Substitutions in an antibody Fv against a bacterial thioesterase

The target was a thioesterase from a Lachnospiraceae bacterium: MRKFWQRKKYSMEEGIKGRAESIVTPDKTAISMKSGNLPVYATPAVVALMEQASYESVAPYLEDGEATVGVSMEVKHIAATHENRKVWAESTLTAVDGRRLLFEVIAYDEDKCIAKGSHERVVINIEKFMGK

The starting Fv, numbered sequentially along each chain, was: VH: EVQLQESGPSLVKPSQTLSLTCSVTGDSITSHYWSWIRKFPGNKLEYMGYIDPSGNTYYHPSLKSRISITRDTSKNQYYLQLNSVTTEDTATYYCARQSGIYWGQGTSVTVSS VL: DIVLTQSPATLSVTPGDSVSLSCRASQSIMTAIHWYQQKSHESPRLLIKYADELASGIPSRFSGSGSGTDFTLSINSVETEDFGMYFCQQNYEDPFTFGGGTKLEIK

The two are predicted to dock like this:
């Protein structure tokens, strides 16, 4: 049973795609997150959504006791989104180099592309990472 | 129902300024991104520029020295001004909401002496 | 500028045929692409947004696929009203650009 599930790491390849969806609730605005003074979708919230798309996309391909941790995020947040609007992020795994995973990331609202960038995560052993 | 309608001259002489108006009904021009797009003879489309909810503009680099997009929020209208036109500016001009859902009918503009 | 290359330039078909139209981007644009139909003397009509989302009011015989650089618009069982021009347009980065178009015509 577990043996062919463990082979999922063997198929961790470029092209794995992720998606995460959200709505711009008041708690996700720049004013609420203290990243600005306007009630528009916060850049940190966009970053979090892009991270969600990325890490969820590769989770099925990890071994038991593994996770990924974010290392870097380069993002341009190029358009504002008002409260109560639907948003989503998409990710594509573009490189696998040992434990290092590189993603291309983009976010949209219903009208336009609102953010784009790149994201790096590292596969870790949870027990060792959380340590003594 | 959202509707857009272009208006302006159908004939402009070379070196003059082309001025077009887009009248928007059923939506506020301060709520979205609003664009000008043109179609040349031969079916080539060009995205000329747009105005955002805050009134900031983006212009295609090839046009930036002679294009201006402005708006009047009290009239719910936005405008295209293209200076120093040549015959190469002959096209059908469209206003559109940037989502791509709503377009005006288009207005044919010929630049000729 | 991001160049979008559409192929073929002209596609001649009989009503009832199923067809695929190609759009290729000069760099990755992920899914930031729309597809439009334009008939003679009409405004462009949005068919597909964000690569694969069917626009409101568009018949389900239209579909989109692809990501990155290669995109496809598919029409299952072409109807007589479908003849006209088809354009892809990227909104990944300024300046936004259109493909050169594919003309769908009756054989």
């Amino acid at each position: 049973m577990r043996k062919f599930w463990q082979r999922k790491k063997y198929s961790m390849e470029e092209g794995i795609k992720g998606r995460a969806e959200s709505i711009v609730t008041p708690d996700k605005t720049a004013i609420s997150m203290k990243s600005g003074n306007l009630p528009v979708y916060a850049t940190p919230a966009v970053v979090a959504l892009m991270e969600q798309a990325s890490y969820e996309s590769v989770a099925p391909y990890l071994e038991d006791g593994e996770a990924t941790v974010g290392v870097s995020m380069e993002v341009k947040h190029i358009a504002a989104t008002h409260e109560n609007r639907k948003v989503w992020a998409e990710s594509t795994l573009t490189a696998v180099d040992g434990r290092r995973l590189l993603f291309e990331v983009i976010a949209y609202d219903e009208d336009k592309c609102i953010a784009k960038g790149s994201h790096e995560r590292v596969v870790i052993n949870i027990e060792k990472f959380m340590g003594k | 129902e959202v509707q857009l309608q272009e208006s302006g001259p159908s004939l402009v002489k070379p070196s003059q300024t082309l001025s077009l108006t887009c009248s928007v009904t059923g939506d506020s021009i301060t709520s979205h991104y609003w664009s000008w797009i043109r179609k040349f003879p031969g079916n080539k489309l060009e995205y000329m520029g747009y105005i955002d909810p805050s009134g900031n503009t983006y212009y295609h680099p090839s046009l930036k020295s002679r294009i201006s997009i402005t708006r009047d929020t009290s009239k719910n209208q936005y405008y295209l001004q293209l200076n120093s036109v040549t015959t190469e500016d002959t096209a059908t001009y469209y206003c559109a909401r940037q989502s791509g859902i709503y377009w005006g009918q288009g207005t044919s503009v010929t630049v000729s002496s | 500028d991001i160049v979008l290359t559409q192929s073929p330039a002209t596609l001649s078909v009989t009503p009832g045929d199923s067809v695929s139209l190609s759009c290729r981007a000069s760099q990755s644009i992920m899914t930031a692409i729309h597809w439009y139909q334009q008939k003679s003397h009409e405004s462009p009509r949005l068919l597909i947004k964000y690569a694969d989302e069917l626009a409101s009011g568009i018949p389900s015989r239209f579909s989109g696929s692809g990501s990155g650089t290669d995109f496809t618009l598919s029409i299952n069982s072409v109807e007589t009203e479908d003849f006209g021009m088809y354009f892809c347009q990227q909104n990944y980065e300024d300046p936004f650009t259109f493909g050169g178009g594919t003309k769908l015509e009756i054989k």

All structures and binding effects described here were computed, and none was measured.

The first variant, heavy P53D + light I29L + light Y50F, registered no real change in predicted affinity. Light Tyr50, in CDR-L2, had packed against target Trp88 and Tyr108 and hydrogen bonded to the backbone of target Asp109 and Lys112. Phenylalanine, which lacks the hydroxyl, kept the packing and lost those bonds. Heavy Asp53 only grazed target His82, and light Leu29 only grazed target Ile106 and Tyr108, while heavy Gln98 gained a hydrogen bond and packing with target Asp111. Gains and losses may have cancelled, and the starting design remained the running best.

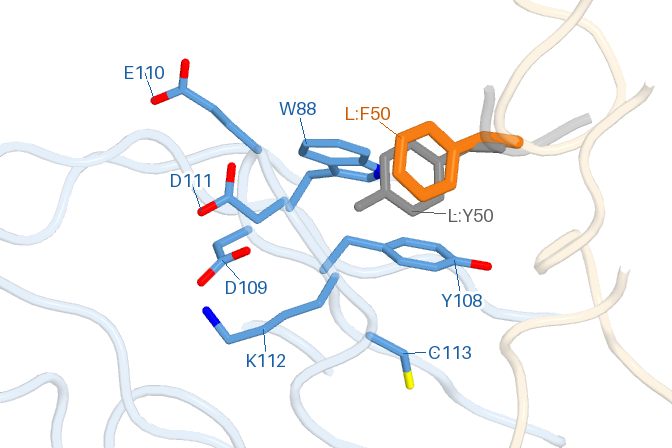
Light Y50F near target Trp88, Tyr108, Asp109 and Lys112, with the old side chain in gray, the new one in orange and target residues in blue. These views use one predicted model apiece and draw its polar contacts as dashes; a bond that most other predictions lack is treated as absent in the text.

Swapping in heavy H32W + light T31L + light Y92W gave a far weaker predicted binder. Heavy His32 had hydrogen bonded to target Asp111, and light Thr31 to target Glu90 and Tyr108. Light Tyr92 had lain against target Ile106 and Lys116. The variant could not be placed reliably on the target, so its new contacts were unknown. Leucine has no hydroxyl to replace that of threonine, and the tryptophans may have been too bulky, but these effects could not be separated.

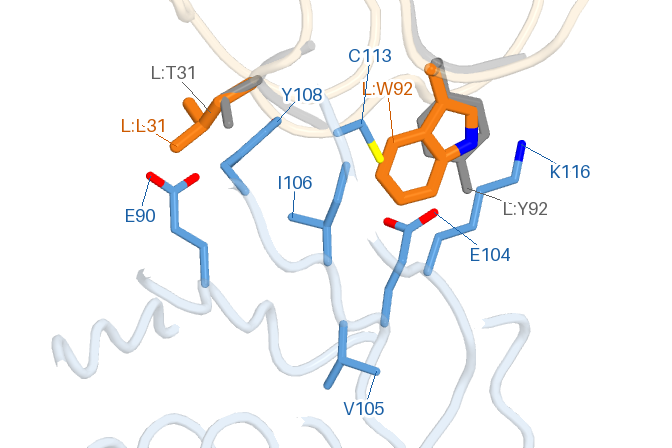
Light Y92W and T31L, overlaid on the earlier design's pose, near target Glu90, Ile106, Tyr108 and Lys116.

Under heavy S31Q + heavy S99R + light Y50N, the modelled interface became much weaker, with no dependable binding arrangement. Heavy Ser31 had only brushed target Arg85, and heavy Ser99 had rested against target Asp111. Arginine might seem a natural partner for that aspartate, but a long side chain may not fit where a short one sat. Asparagine at light 50 also removed the ring that had packed on target Trp88 and Tyr108, another plausible cause.

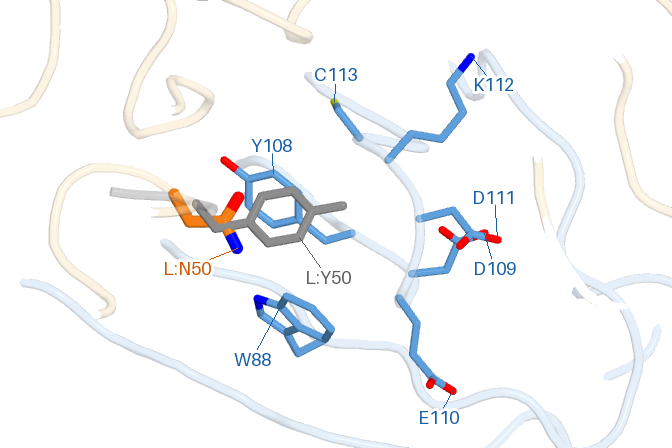
Light Y50N near target Trp88, Tyr108 and Lys112.

The outcome of heavy R97Q + light M30D + light Y50Q was a large predicted loss of binding, and the model found no convincing complex. Heavy Arg97 had formed a salt bridge with target Asp111. Light Met30, in CDR-L1, had lain across target Ser91, Glu104, Val105 and Ile106, so aspartate would have exchanged a flexible nonpolar chain for a negative charge near a glutamate. Light 50 again lost its aromatic ring.

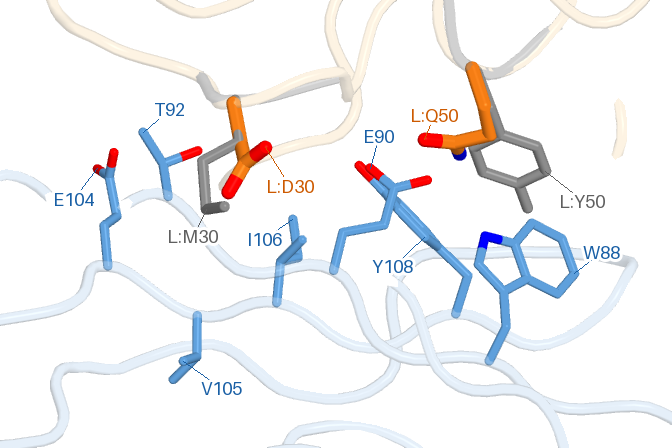
Light Y50Q and M30D, overlaid on the earlier design's pose, near target Trp88, Glu104, Ile106 and Tyr108.

For heavy R97Q + light E93D, predicted affinity stayed about level. Heavy Gln97 made no steady contact in place of the salt bridge to target Asp111, while the shorter light Asp93 still paired with target Lys116, as glutamate had. The arginine therefore appeared dispensable, which pointed to the light chain substitutions as the likelier trouble in the preceding variant. The starting design was still the running best.

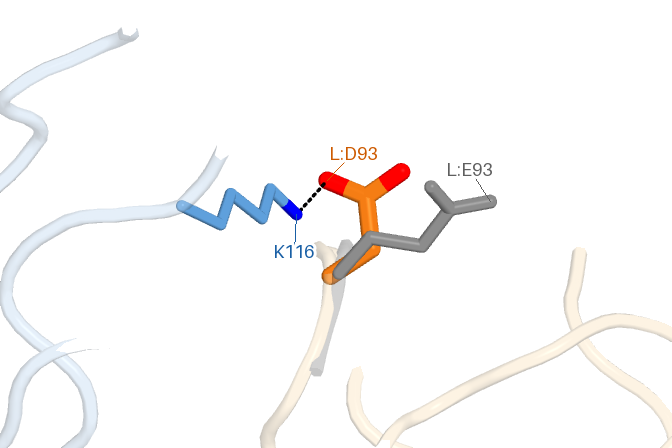
Light E93D beside target Lys116.

With light A32G + light N91V + light E93W swapped in, the Fv ended up a much weaker predicted binder, without a trustworthy pose. Light Ala32 had packed on target Tyr108 and made a backbone hydrogen bond to it. Glycine would remove the methyl group and loosen the backbone. Light Asn91 had made only glancing contact with target Lys112 and Cys113, and tryptophan at light 93 could not sustain the salt bridge to target Lys116. No single substitution could be blamed.

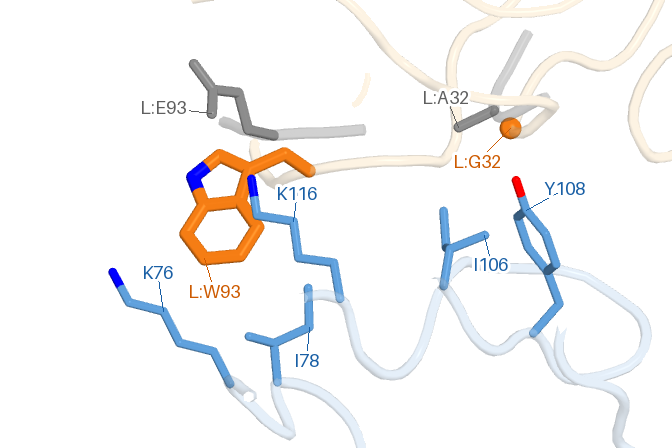
Light E93W and A32G near target Ile106, Tyr108 and Lys116.

Under heavy S31N + heavy P53D + light Y50F, the predicted interface became stronger, and this variant became the running best. Heavy Asp53, in CDR-H2, hydrogen bonded to target His82, where proline had made no steady contact. Light Phe50 kept the packing on target Trp88 and Tyr108, and heavy Asn31, like the serine before it, just brushed target Arg85. The new hydrogen bond may have helped. However, the first variant had shared P53D and Y50F without a gain, so the presence of heavy S31N or the absence of light I29L seemed to matter, in a way their own contacts did not explain.

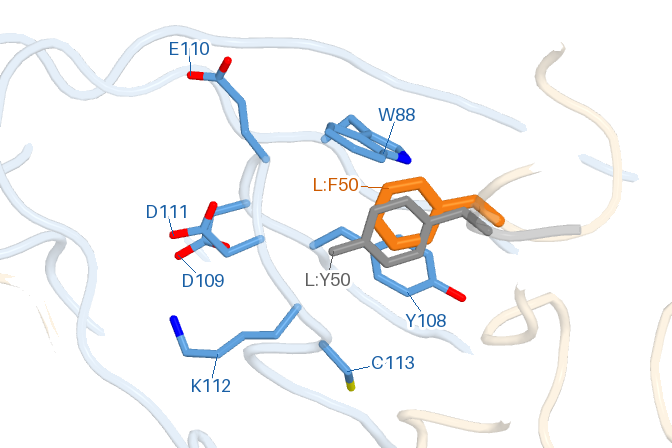
Light Y50F with target Trp88, Tyr108 and the stretch from Asp109 to Cys113.

The outcome of heavy D53L + light A32I was a steep fall in predicted binding, with no reliable placement on the target. Leucine could not keep the hydrogen bond from heavy Asp53 to target His82, although the starting design had bound in the model without it. Suspicion thus fell more on light Ile32, whose branched side chain may have crowded target Tyr108 where alanine had fitted closely.

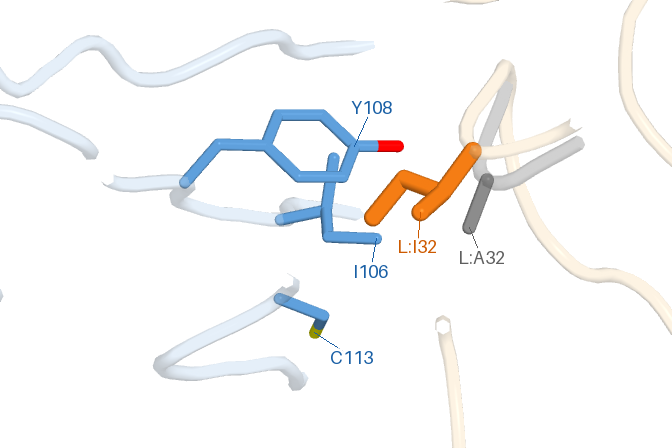
Light A32I, overlaid on the earlier design's pose, near target Ile106, Tyr108 and Cys113.

Light N91F registered a rise in predicted affinity and was carried into the running best. Asparagine at this CDR-L3 position had only skimmed target Asp111, Lys112 and Cys113, whereas phenylalanine packed against target Tyr108. Because the substitution was made alone, the gain could be assigned to it. The ring probably filled underused space beside a tyrosine already contacted by light Ala32 and Phe50.

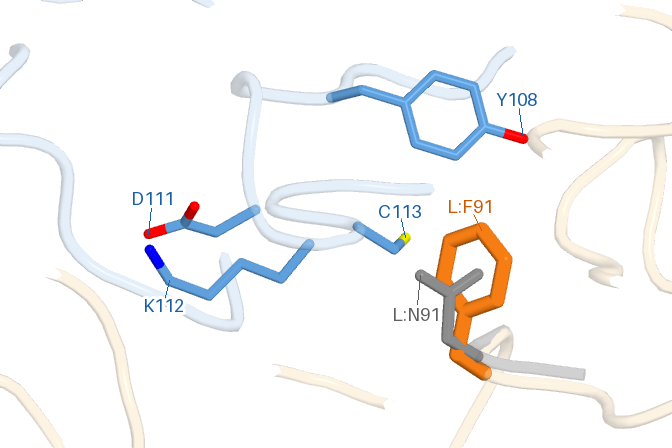
Light N91F near target Tyr108, Asp111, Lys112 and Cys113.

Swapping in heavy S99G + light E93D produced a stronger predicted binder, and both substitutions were kept. Heavy Ser99, in CDR-H3, had by then no steady contact, and glycine lightly touched target Asp111. Light Asp93 preserved the salt bridge to target Lys116. Elsewhere, heavy Tyr33 gained packing on target Ala79, and light Phe91 on target Lys112. Target Asp111 lost its packing with heavy His32 and Tyr33 and its hydrogen bond with heavy Gln98. Glycine may have let the loops settle differently, but neither substitution was tested alone.

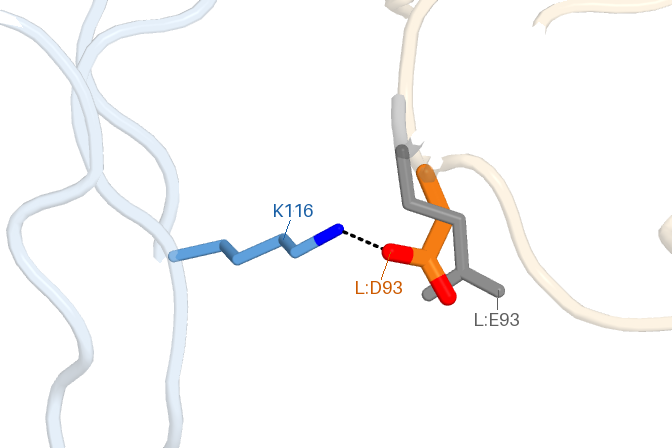
Light E93D with target Lys116.

Under light T31V + light A32M, the computed interface became far weaker, and no credible pose emerged. Valine resembles threonine in shape but lacks the hydroxyl with which light Thr31 had hydrogen bonded to target Glu90 and Tyr108. Methionine put a long side chain where light Ala32 had sat against the same tyrosine. Lost hydrogen bonds, crowding or both could have been responsible.

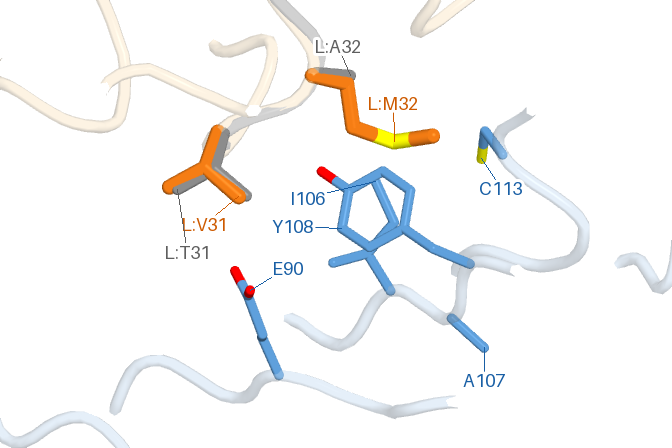
Light A32M and T31V, overlaid on the earlier design's pose, near target Glu90, Ile106 and Tyr108.

The outcome of heavy Y33T + light A32L was a large loss of predicted binding, again leaving the complex unresolved. Threonine removed the ring with which heavy Tyr33 had packed on target Ala79 and Lys112, and leucine enlarged light 32 next to target Tyr108. Glycine, isoleucine, methionine and leucine at light 32 had each now accompanied a severe loss. This suggested a site suited to alanine's size, though other substitutions had always been present.

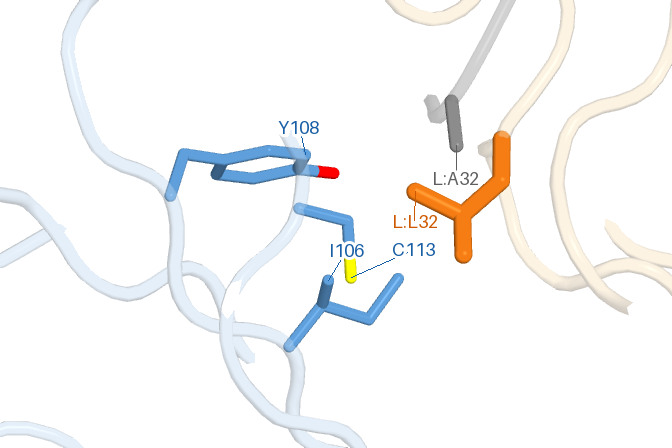
Light A32L near target Ile106, Tyr108 and Cys113.

For light D93G, predicted affinity was essentially unchanged, and the running best kept its aspartate. Glycine gave up the salt bridge and only brushed target Lys116. The bridge apparently contributed little, as is common for charge pairs that compete with water.

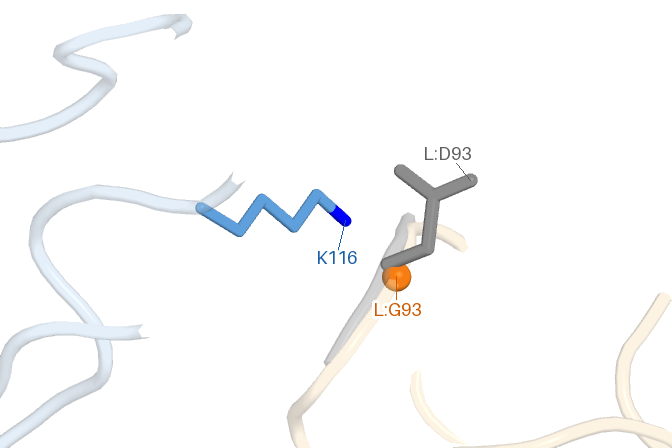
Light D93G beside target Lys116.

Swapping in heavy Q98M left the Fv predicted to bind much like the running best, and it was not adopted. Glutamine had grazed target Asp111 and Lys112, whereas methionine packed on the lysine. The added contact brought no evident benefit, perhaps because heavy Tyr33 and light Phe91 already covered that residue.

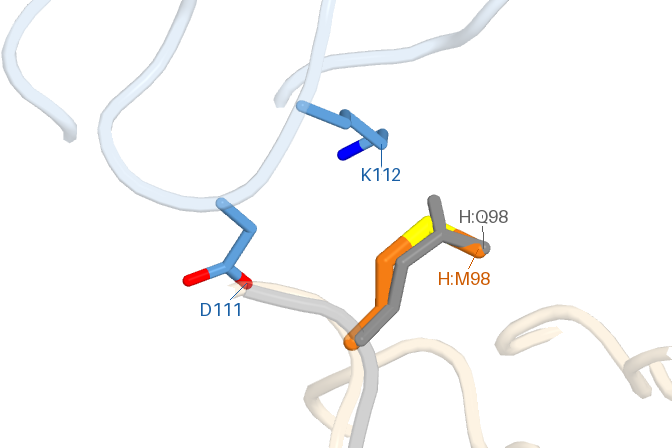
Heavy Q98M near target Asp111 and Lys112.

The best design overall carried heavy S31N + P53D + S99G and light Y50F + N91F + E93D. It had a confidently modelled interface and was predicted to bind far better than the starting Fv.

Its sequence was: VH: EVQLQESGPSLVKPSQTLSLTCSVTGDSITNHYWSWIRKFPGNKLEYMGYIDDSGNTYYHPSLKSRISITRDTSKNQYYLQLNSVTTEDTATYYCARQGGIYWGQGTSVTVSS VL: DIVLTQSPATLSVTPGDSVSLSCRASQSIMTAIHWYQQKSHESPRLLIKFADELASGIPSRFSGSGSGTDFTLSINSVETEDFGMYFCQQFYDDPFTFGGGTKLEIK

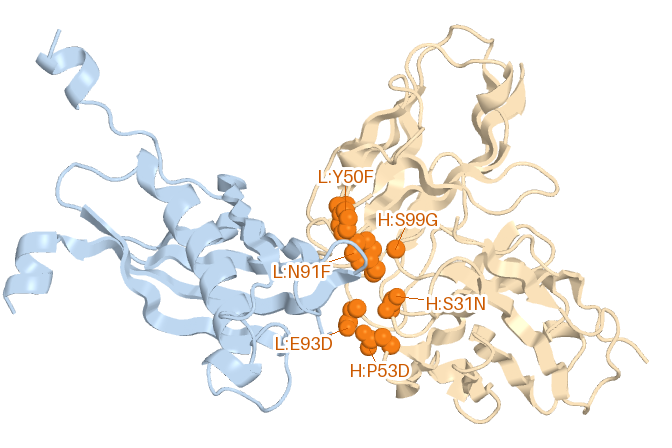
The whole final complex, with the target in pale blue, the binder in pale orange and side chains that differ from the start as orange spheres.

The predictions favored a binder whose light chain enclosed target Tyr108, with aromatic rings at light 50 and 91, alanine at light 32 and a small hydrogen bonding side chain, threonine, at light 31. They also favored retaining nonpolar Met30 and aromatic Tyr92 in the light chain against target Ile106. The preferred heavy chain offered His32 to target Asp111, Tyr33 to target Ala79 and Lys112, and Asp53 to target His82, with glycine at position 99. The salt bridges from heavy 97 and light 93 appeared optional. The changes to avoid, although each was seen only in combination, were resizing light 32, removing the hydroxyl at light 31, replacing the ring at light 50 with an amide and placing an acid at light 30.